Scientist: The target is the alkyl hydroperoxide reductase F subunit domain protein from Gammaproteobacteria: MLDQNIKTQLKAYLERLESPIELVAALDESDKAAQIKELVTEIAELSDKVTARFDGNNTRRPSFGVAKAGEQPRVFFAGLPMGHEFTSLILALLQVSGYAPKVSDEVLKPD

The starting nanobody, numbered sequentially along its chain, is: QVQLVESGGGLVQAGGSLRLSCAASGLISSIGAVAWFRRAPGKEREFVAAINWSLGPTYYADSVKGRFTISRDHAKNTVSLQMNSLRPEDTAVYYCAAERGDSALIPTGDEDYDYWGQGTRVTVSA

The two are predicted to dock like this:
């Protein structure tokens, strides 16, 4: 699902996670649910701080939540967050982990 | 409306270094990625490196990783490309480009960039 350019960039963002997080999916048997399962699995493969779970209890299916590990999900996506919504996903992963971006420090650490 | 002006091109021997600068003016708070592209004679324009203006992550083409460093300066509204260990194959016109919007992901296709400078020529002699 994610191409290599996106994976490389997402992996760099995931290095900024301050706490482990979980992607908690609530799936049905739809094609969109299969795409969400693939997406959350690919994201979890990019970082040891990210795990995917498929025992979500959200009544909206398919969907997934973002949670700090051991906590309830705080941000939910009721569809496949691609295109414009992918930025919202990246920001949710960082914010839920406790990361607060620093604009000036980002310039000094390109890698 | 964003205007981009490149500087710093020139002639350098292989193994040398150059620093390119891109000065941005206008509504720069509305840009996402700022990138360098290059066009060698007889070739298509290709992605070199980019930085997300607000968030800071960078992305490099494989051919320049470890040799080139992109950076930004919010106070001066500039993006710079430090080019080290230059090779004759780095000879090209280098263009600064900016993406409109607020995406966290850096695109690598030139069709995704809305604003372009006029280019600065870099020649690396053997």
């Amino acid at each position: 699902m994610l191409d290599q350019n996106i994976k490389t960039q997402l992996k760099a963002y995931l290095e900024r996670l301050e706490s482990p997080i979980e992607l908690v999916a609530a799936l049905d048997e739809s094609d969109k649910a299969a795409q969400i399962k693939e997406l959350v699995t690919e994201i979890a493969e990019l970082s040891d701080k990210v795990t995917a779970r498929f025992d979500g209890n959200n009544t909206r299916r398919p969907s997934f939540g973002v949670a700090k590990a051991g906590e309830q999900p705080r941000v939910f996506f009721a569809g496949l967050p691609m295109g414009h919504e992918f930025t919202s996903l990246i920001l949710a992963l960082l914010q839920v982990s406790g990361y607060a971006p620093k604009v000036s420090d980002e310039v000094l650490k390109p890698d | 409306q964003v205007q981009l002006v490149e500087s710093g091109g020139g002639l350098v021997q292989a193994g040398g270094s150059l620093r390119l600068s891109c000065a941005a003016s206008g509504l720069i708070s509305s840009i996402g990625a700022v990138a360098w592209f290059r066009r060698a004679p007889g070739k298509e324009r290709e992605f070199v490196a980019a930085i997300n203006w607000s968030l800071g992550p960078t992305y490099y083409a494989d051919s320049v990783k470890g040799r080139f460093t992109i950076s930004r300066d919010h106070a001066k509204n500039t993006v710079s490309l430090q080019m080290n260990s230059l090779r004759p194959e780095d000879t090209a016109v280098y263009y600064c480009a900016a993406e409109r919007g607020d995406s966290a992901l850096i695109p690598t296709g030139d069709e995704d960039y809305d604003y372009w400078g006029q280019g600065t020529r870099v020649t690396v002699s053997a």

Colleague: All the structures and binding effects here are computed, not measured.

Scientist: Can G56D, in CDR2, be regarded as beneficial for engaging the target?

Colleague: No, it is predicted to be detrimental. Glycine only grazes target R16 and E106, and aspartate only grazes R16 and K102. Such faint contacts don't explain the loss. The starting design remains the parent, our best so far.

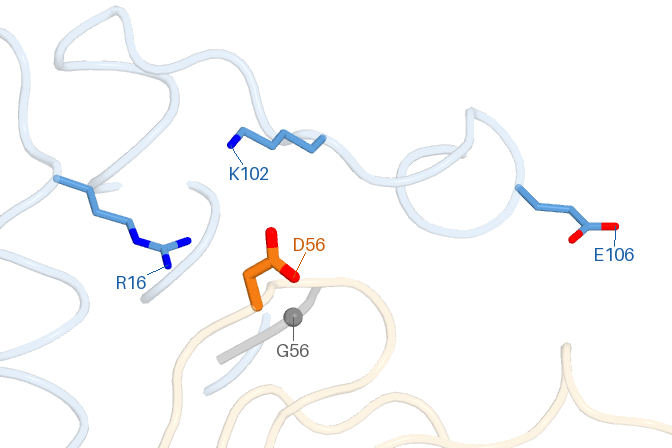
G56D near target R16, K102 and E106, with the old side chain gray, the new one orange and target residues blue. Here and below, any dashes link polar atoms that lie close in one sampled model; some don't hold up in repeat predictions, and the text doesn't count them.

Scientist: Would I28T+L105I make the binder better?

Colleague: Probably, yes, and it becomes the parent. Binder position 28 has no lasting target contact either way. In CDR3, I105 rests against target I6, Q9, F86 and I90, as leucine does. The binder shifts, so isoleucine's branching may fit this largely hydrophobic patch better, but neither change can be credited alone.

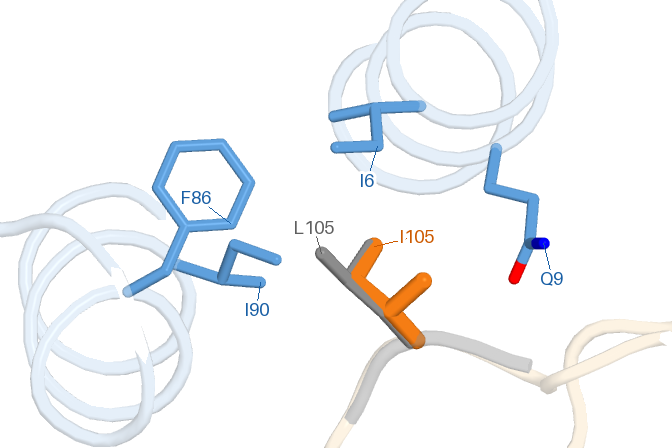
L105I beside target I6, Q9, F86 and I90.

Scientist: Is Y59Q+I105Y worse at binding than that new parent?

Colleague: Yes, it is predicted to be worse. In CDR2, Y59 hydrogen-bonds to target N5 and lies along N5, T8 and Q9; glutamine keeps only Q9. Binder Y105 gains a hydrogen bond to target N5 but leaves I90. The repositioned CDR2 adds contacts with target A12, Y13 and P101, apparently too little to compensate.

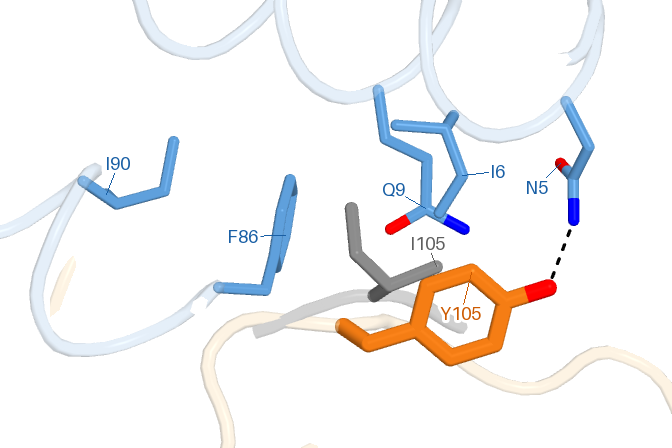
I105Y with target N5, I6, Q9, F86 and I90.

Scientist: Is Y59W+S103Y beneficial?

Colleague: No, it looks strongly detrimental. Tryptophan still meets target T8 and Q9 but loses N5, while binder Y103 trades a faint touch on target T87 for packing and a hydrogen bond with H84. Losing Y59's hydroxyl may matter, though so may the bulk at 103.

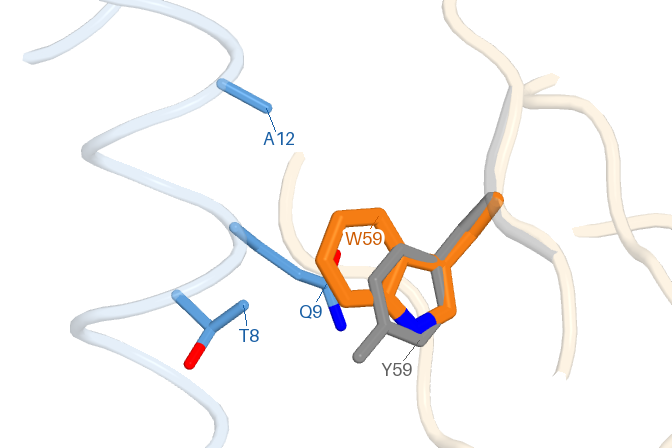
Y59W near target T8, Q9 and A12, with the old binder laid onto the new pose.

Scientist: Would G56Q+A104I improve the binder?

Colleague: Probably not; it looks worse. Q56 merely brushes target S104. Binder A104 makes backbone hydrogen bonds to target Y13 and T87 and nestles against both and I90. Isoleucine keeps all that and reaches target L91, but the binder moves, separating its P57 from target R16 and its I105 from target I6. Those losses may outweigh the gain.

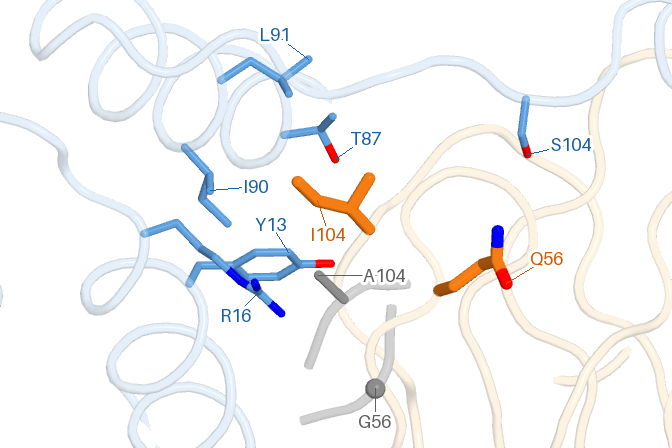
G56Q+A104I with target Y13, R16, T87, I90, L91 and S104.

Scientist: Does P57S bind worse than the parent?

Colleague: No, it is predicted to bind better, and it is carried forward. Proline leans on target Y13 and R16. Serine gives up R16 but stays against Y13 and hydrogen-bonds to it as the pose adjusts. Unlike proline, serine can donate hydrogen bonds, which plausibly suits a neighbouring tyrosine.

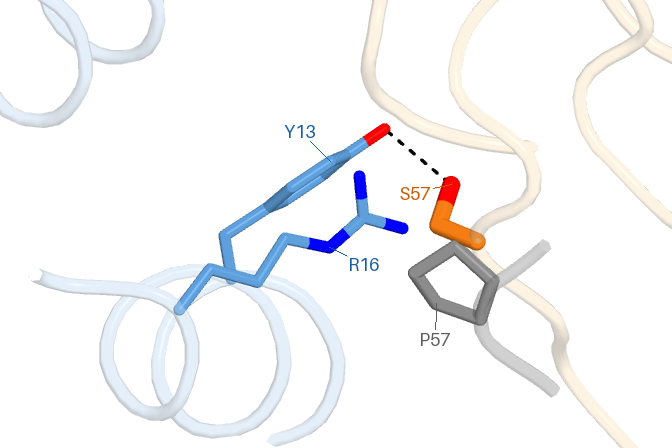
P57S beside target Y13 and R16.

Scientist: Can W53F+S57G be considered beneficial?

Colleague: No, it looks inconsequential, so the parent stays. Neither aromatic at binder position 53 steadily touches the target. Glycine loses the bond to target Y13, and binder A104 slips off target I90. A new backbone hydrogen bond between binder I106 and target N5 may offset that.

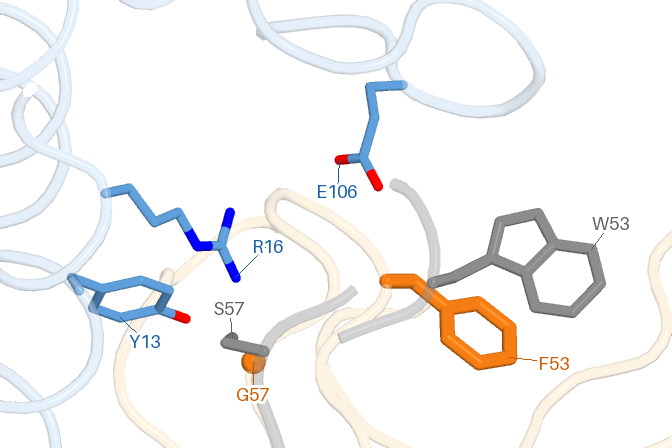
W53F+S57G with target Y13, R16 and E106.

Scientist: Would A33S make it better?

Colleague: Probably not; it looks unchanged and isn't kept. This CDR1 position has no stable target contact with either side chain, so the added hydroxyl seems to have no partner there.

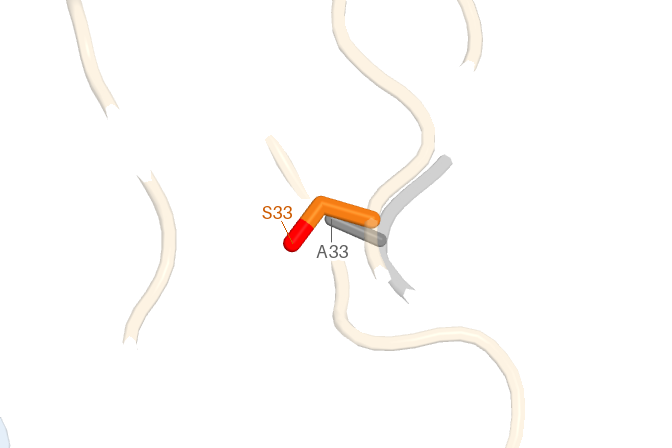
A33S, with no target residue close enough to draw.

Scientist: Is L55Y+S103T worse than the parent?

Colleague: Yes, its modelled binding is worse. In CDR2, L55 sits against target Y13 and L91 and makes a backbone hydrogen bond to R16. Tyrosine adds target T87 but loses that bond as the binder shifts. Binder position 103 only skims T87 either way. The larger ring may be responsible, though this round doesn't isolate it.

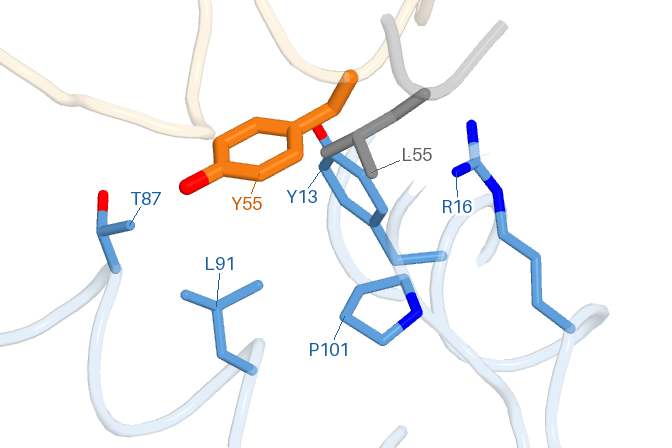
L55Y among target Y13, R16, T87, L91 and P101.

Scientist: Does W53R+S57P benefit engagement?

Colleague: No, it is predicted to be highly detrimental. Restoring proline keeps contact with target Y13 but removes the hydrogen bond. Binder position 53 still has no steady target contact, though replacing a large aromatic with a charged residue might disturb the loop and contribute to the altered pose.

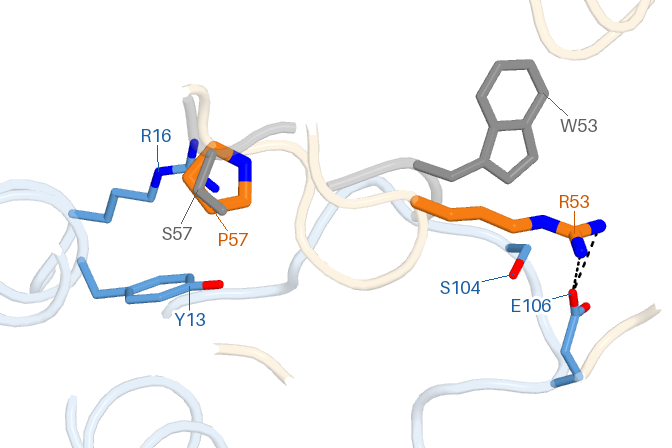
W53R+S57P with target Y13, R16, S104 and E106.

Scientist: Would A104N make the binder better?

Colleague: Probably not; it looks far worse. The variant can't be placed reliably on the target, so its contacts are unknown. Alanine sits against target Y13, T87 and I90, and burying a polar amide there may be costly.

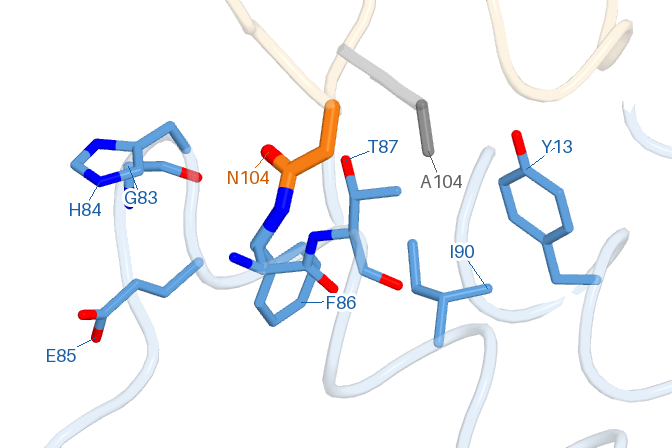
A104N with target residues including Y13, F86, T87 and I90.

Scientist: Is L55F+D102R a poorer binder than the parent?

Colleague: Yes, by prediction. Phenylalanine keeps leucine's contacts, including the backbone bond to target R16, and adds T87. Binder position 102 hardly touches T87 with either charge. The binder shifts, and its A104 loses target I90. Keeping the R16 bond evidently isn't enough, but either the ring or the charge reversal could be responsible.

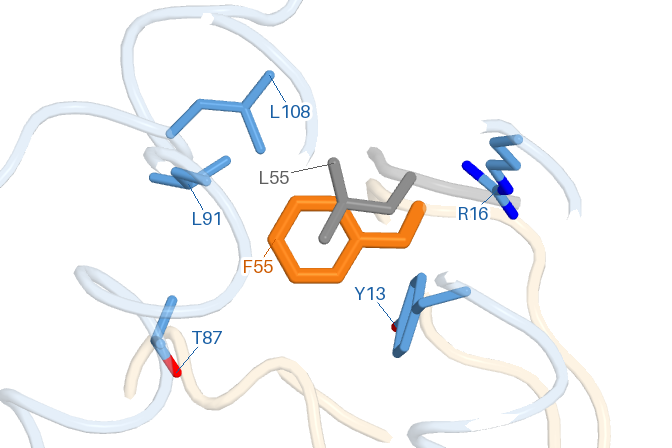
L55F with target Y13, R16, T87, L91 and L108.

Scientist: Can Y59N+I106Q be regarded as beneficial?

Colleague: No, it looks severely detrimental. In the parent, Y59 lies along target N5, T8 and Q9, and binder I106 makes a backbone hydrogen bond to Q9. The variant has no trustworthy pose, so I can only suggest that asparagine is too short to replace the ring, or that glutamine unsettles CDR3.

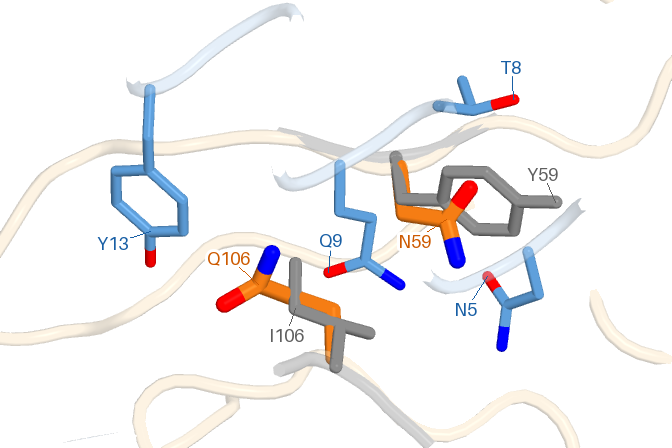
Y59N+I106Q laid onto the earlier design's pose, near target N5, T8, Q9 and Y13.

Scientist: Would S57P+I105L be an improvement?

Colleague: Probably not; it looks worse. Both changes restore starting residues. Proline regains target R16 but forfeits the Y13 hydrogen bond, while leucine meets the same target residues as isoleucine. That fits serine's earlier benefit without settling what position 105 contributes.

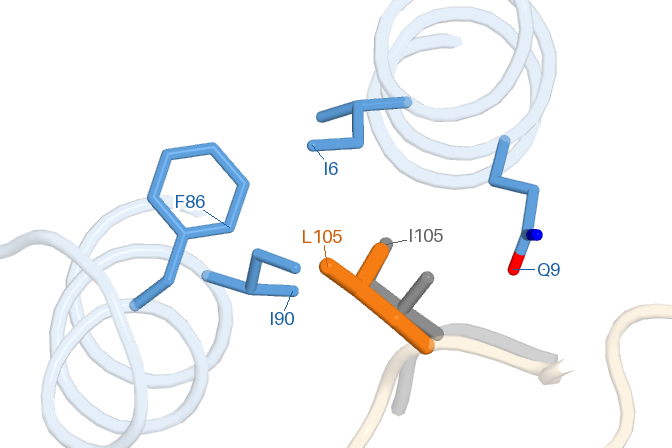
I105L beside target I6, Q9, F86 and I90.

Scientist: Is G56E+A104L worse at binding than the parent?

Colleague: No, it is predicted to be better and becomes the parent. E56, like glycine, only grazes target R16. Leucine preserves alanine's backbone bonds and packing and extends to target L91, with a shift in pose. Extra hydrophobic burial may help. Isoleucine also reaches L91 in a losing pair, however, so side-chain shape or the accompanying change probably matters.

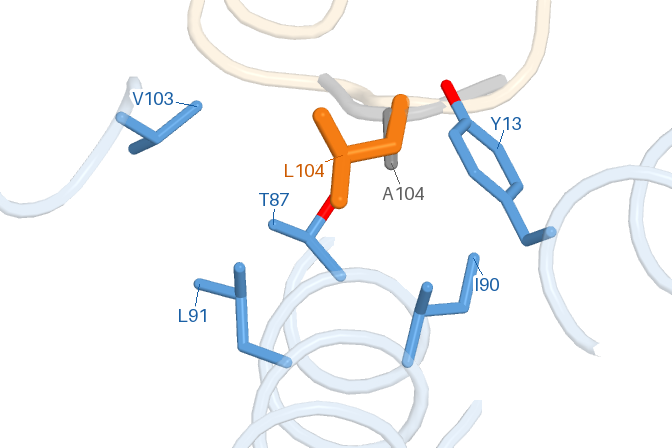
A104L among target Y13, T87, I90, L91 and V103.

Scientist: Is Y59Q+L104M beneficial on that parent?

Colleague: No, the computed effect is strongly detrimental. Methionine retains leucine's contacts, but glutamine again loses target N5 and T8. Binder L55 also loses its bond to target R16, and binder S57 lets go of target Y13. This suggests a broader loosening of CDR2, although methionine may share the blame.

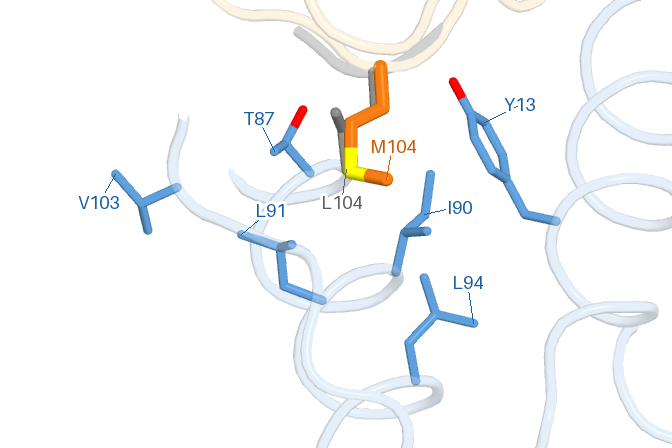
L104M among target Y13, T87, I90, L91, L94 and V103.

Scientist: Would E56G make the binder better?

Colleague: Probably not; it looks worse, so glutamate stays. This reversal isolates a predicted benefit from E56 alongside binder L104, meaning leucine can't take all the earlier credit. The pose moves, but both residues scarcely touch target R16, so the contacts leave the effect unexplained. Charge alone is a doubtful answer, given the earlier loss with aspartate.

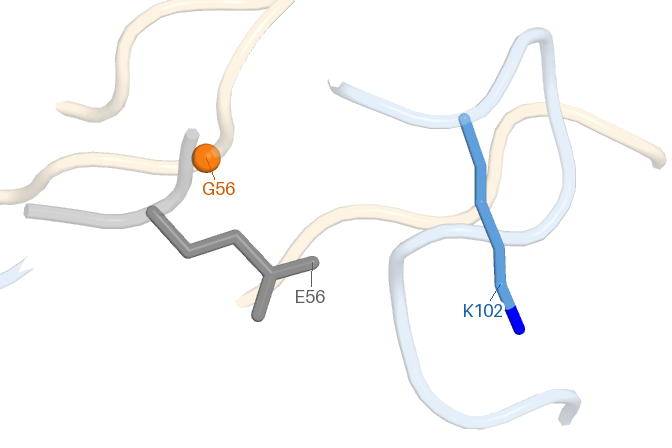
E56G near target K102.

Scientist: Which design is best overall?

Colleague: The one carrying I28T+G56E+P57S+A104L+L105I. It is predicted to bind far better than the start, with a confidently modelled interface: QVQLVESGGGLVQAGGSLRLSCAASGLTSSIGAVAWFRRAPGKEREFVAAINWSLESTYYADSVKGRFTISRDHAKNTVSLQMNSLRPEDTAVYYCAAERGDSLIIPTGDEDYDYWGQGTRVTVSA

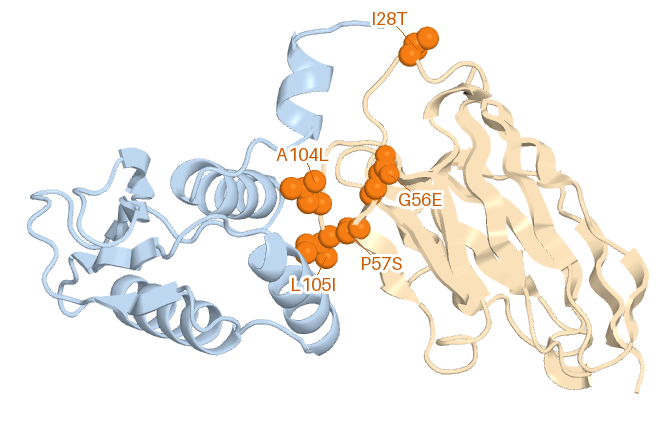
The whole final complex, with the target pale blue, the binder pale orange and side chains that differ from the start as orange spheres.

Scientist: What does this target want from a binder?

Colleague: The predictions favor aliphatic CDR3 side chains against its helices: L104 on target Y13, T87, I90 and L91, and I105 on target I6, Q9, F86 and I90. Backbone hydrogen bonds support them, from binder D102 to target T87, L104 to target Y13 and T87, and I106 to target Q9.

In CDR2, they favor L55 against target Y13 and P101 with its backbone bond to R16, a small polar S57 bonding to target Y13, and Y59 spanning target N5, T8 and Q9 with a hydrogen bond to N5. Glutamate is preferred over glycine at 56, at least alongside L104.

They disfavor asparagine at 104, aspartate at 56 and proline at 57. Every variant that replaces Y59 or puts an aromatic ring at 55 or 105 also fares worse, though those warnings rest on paired changes.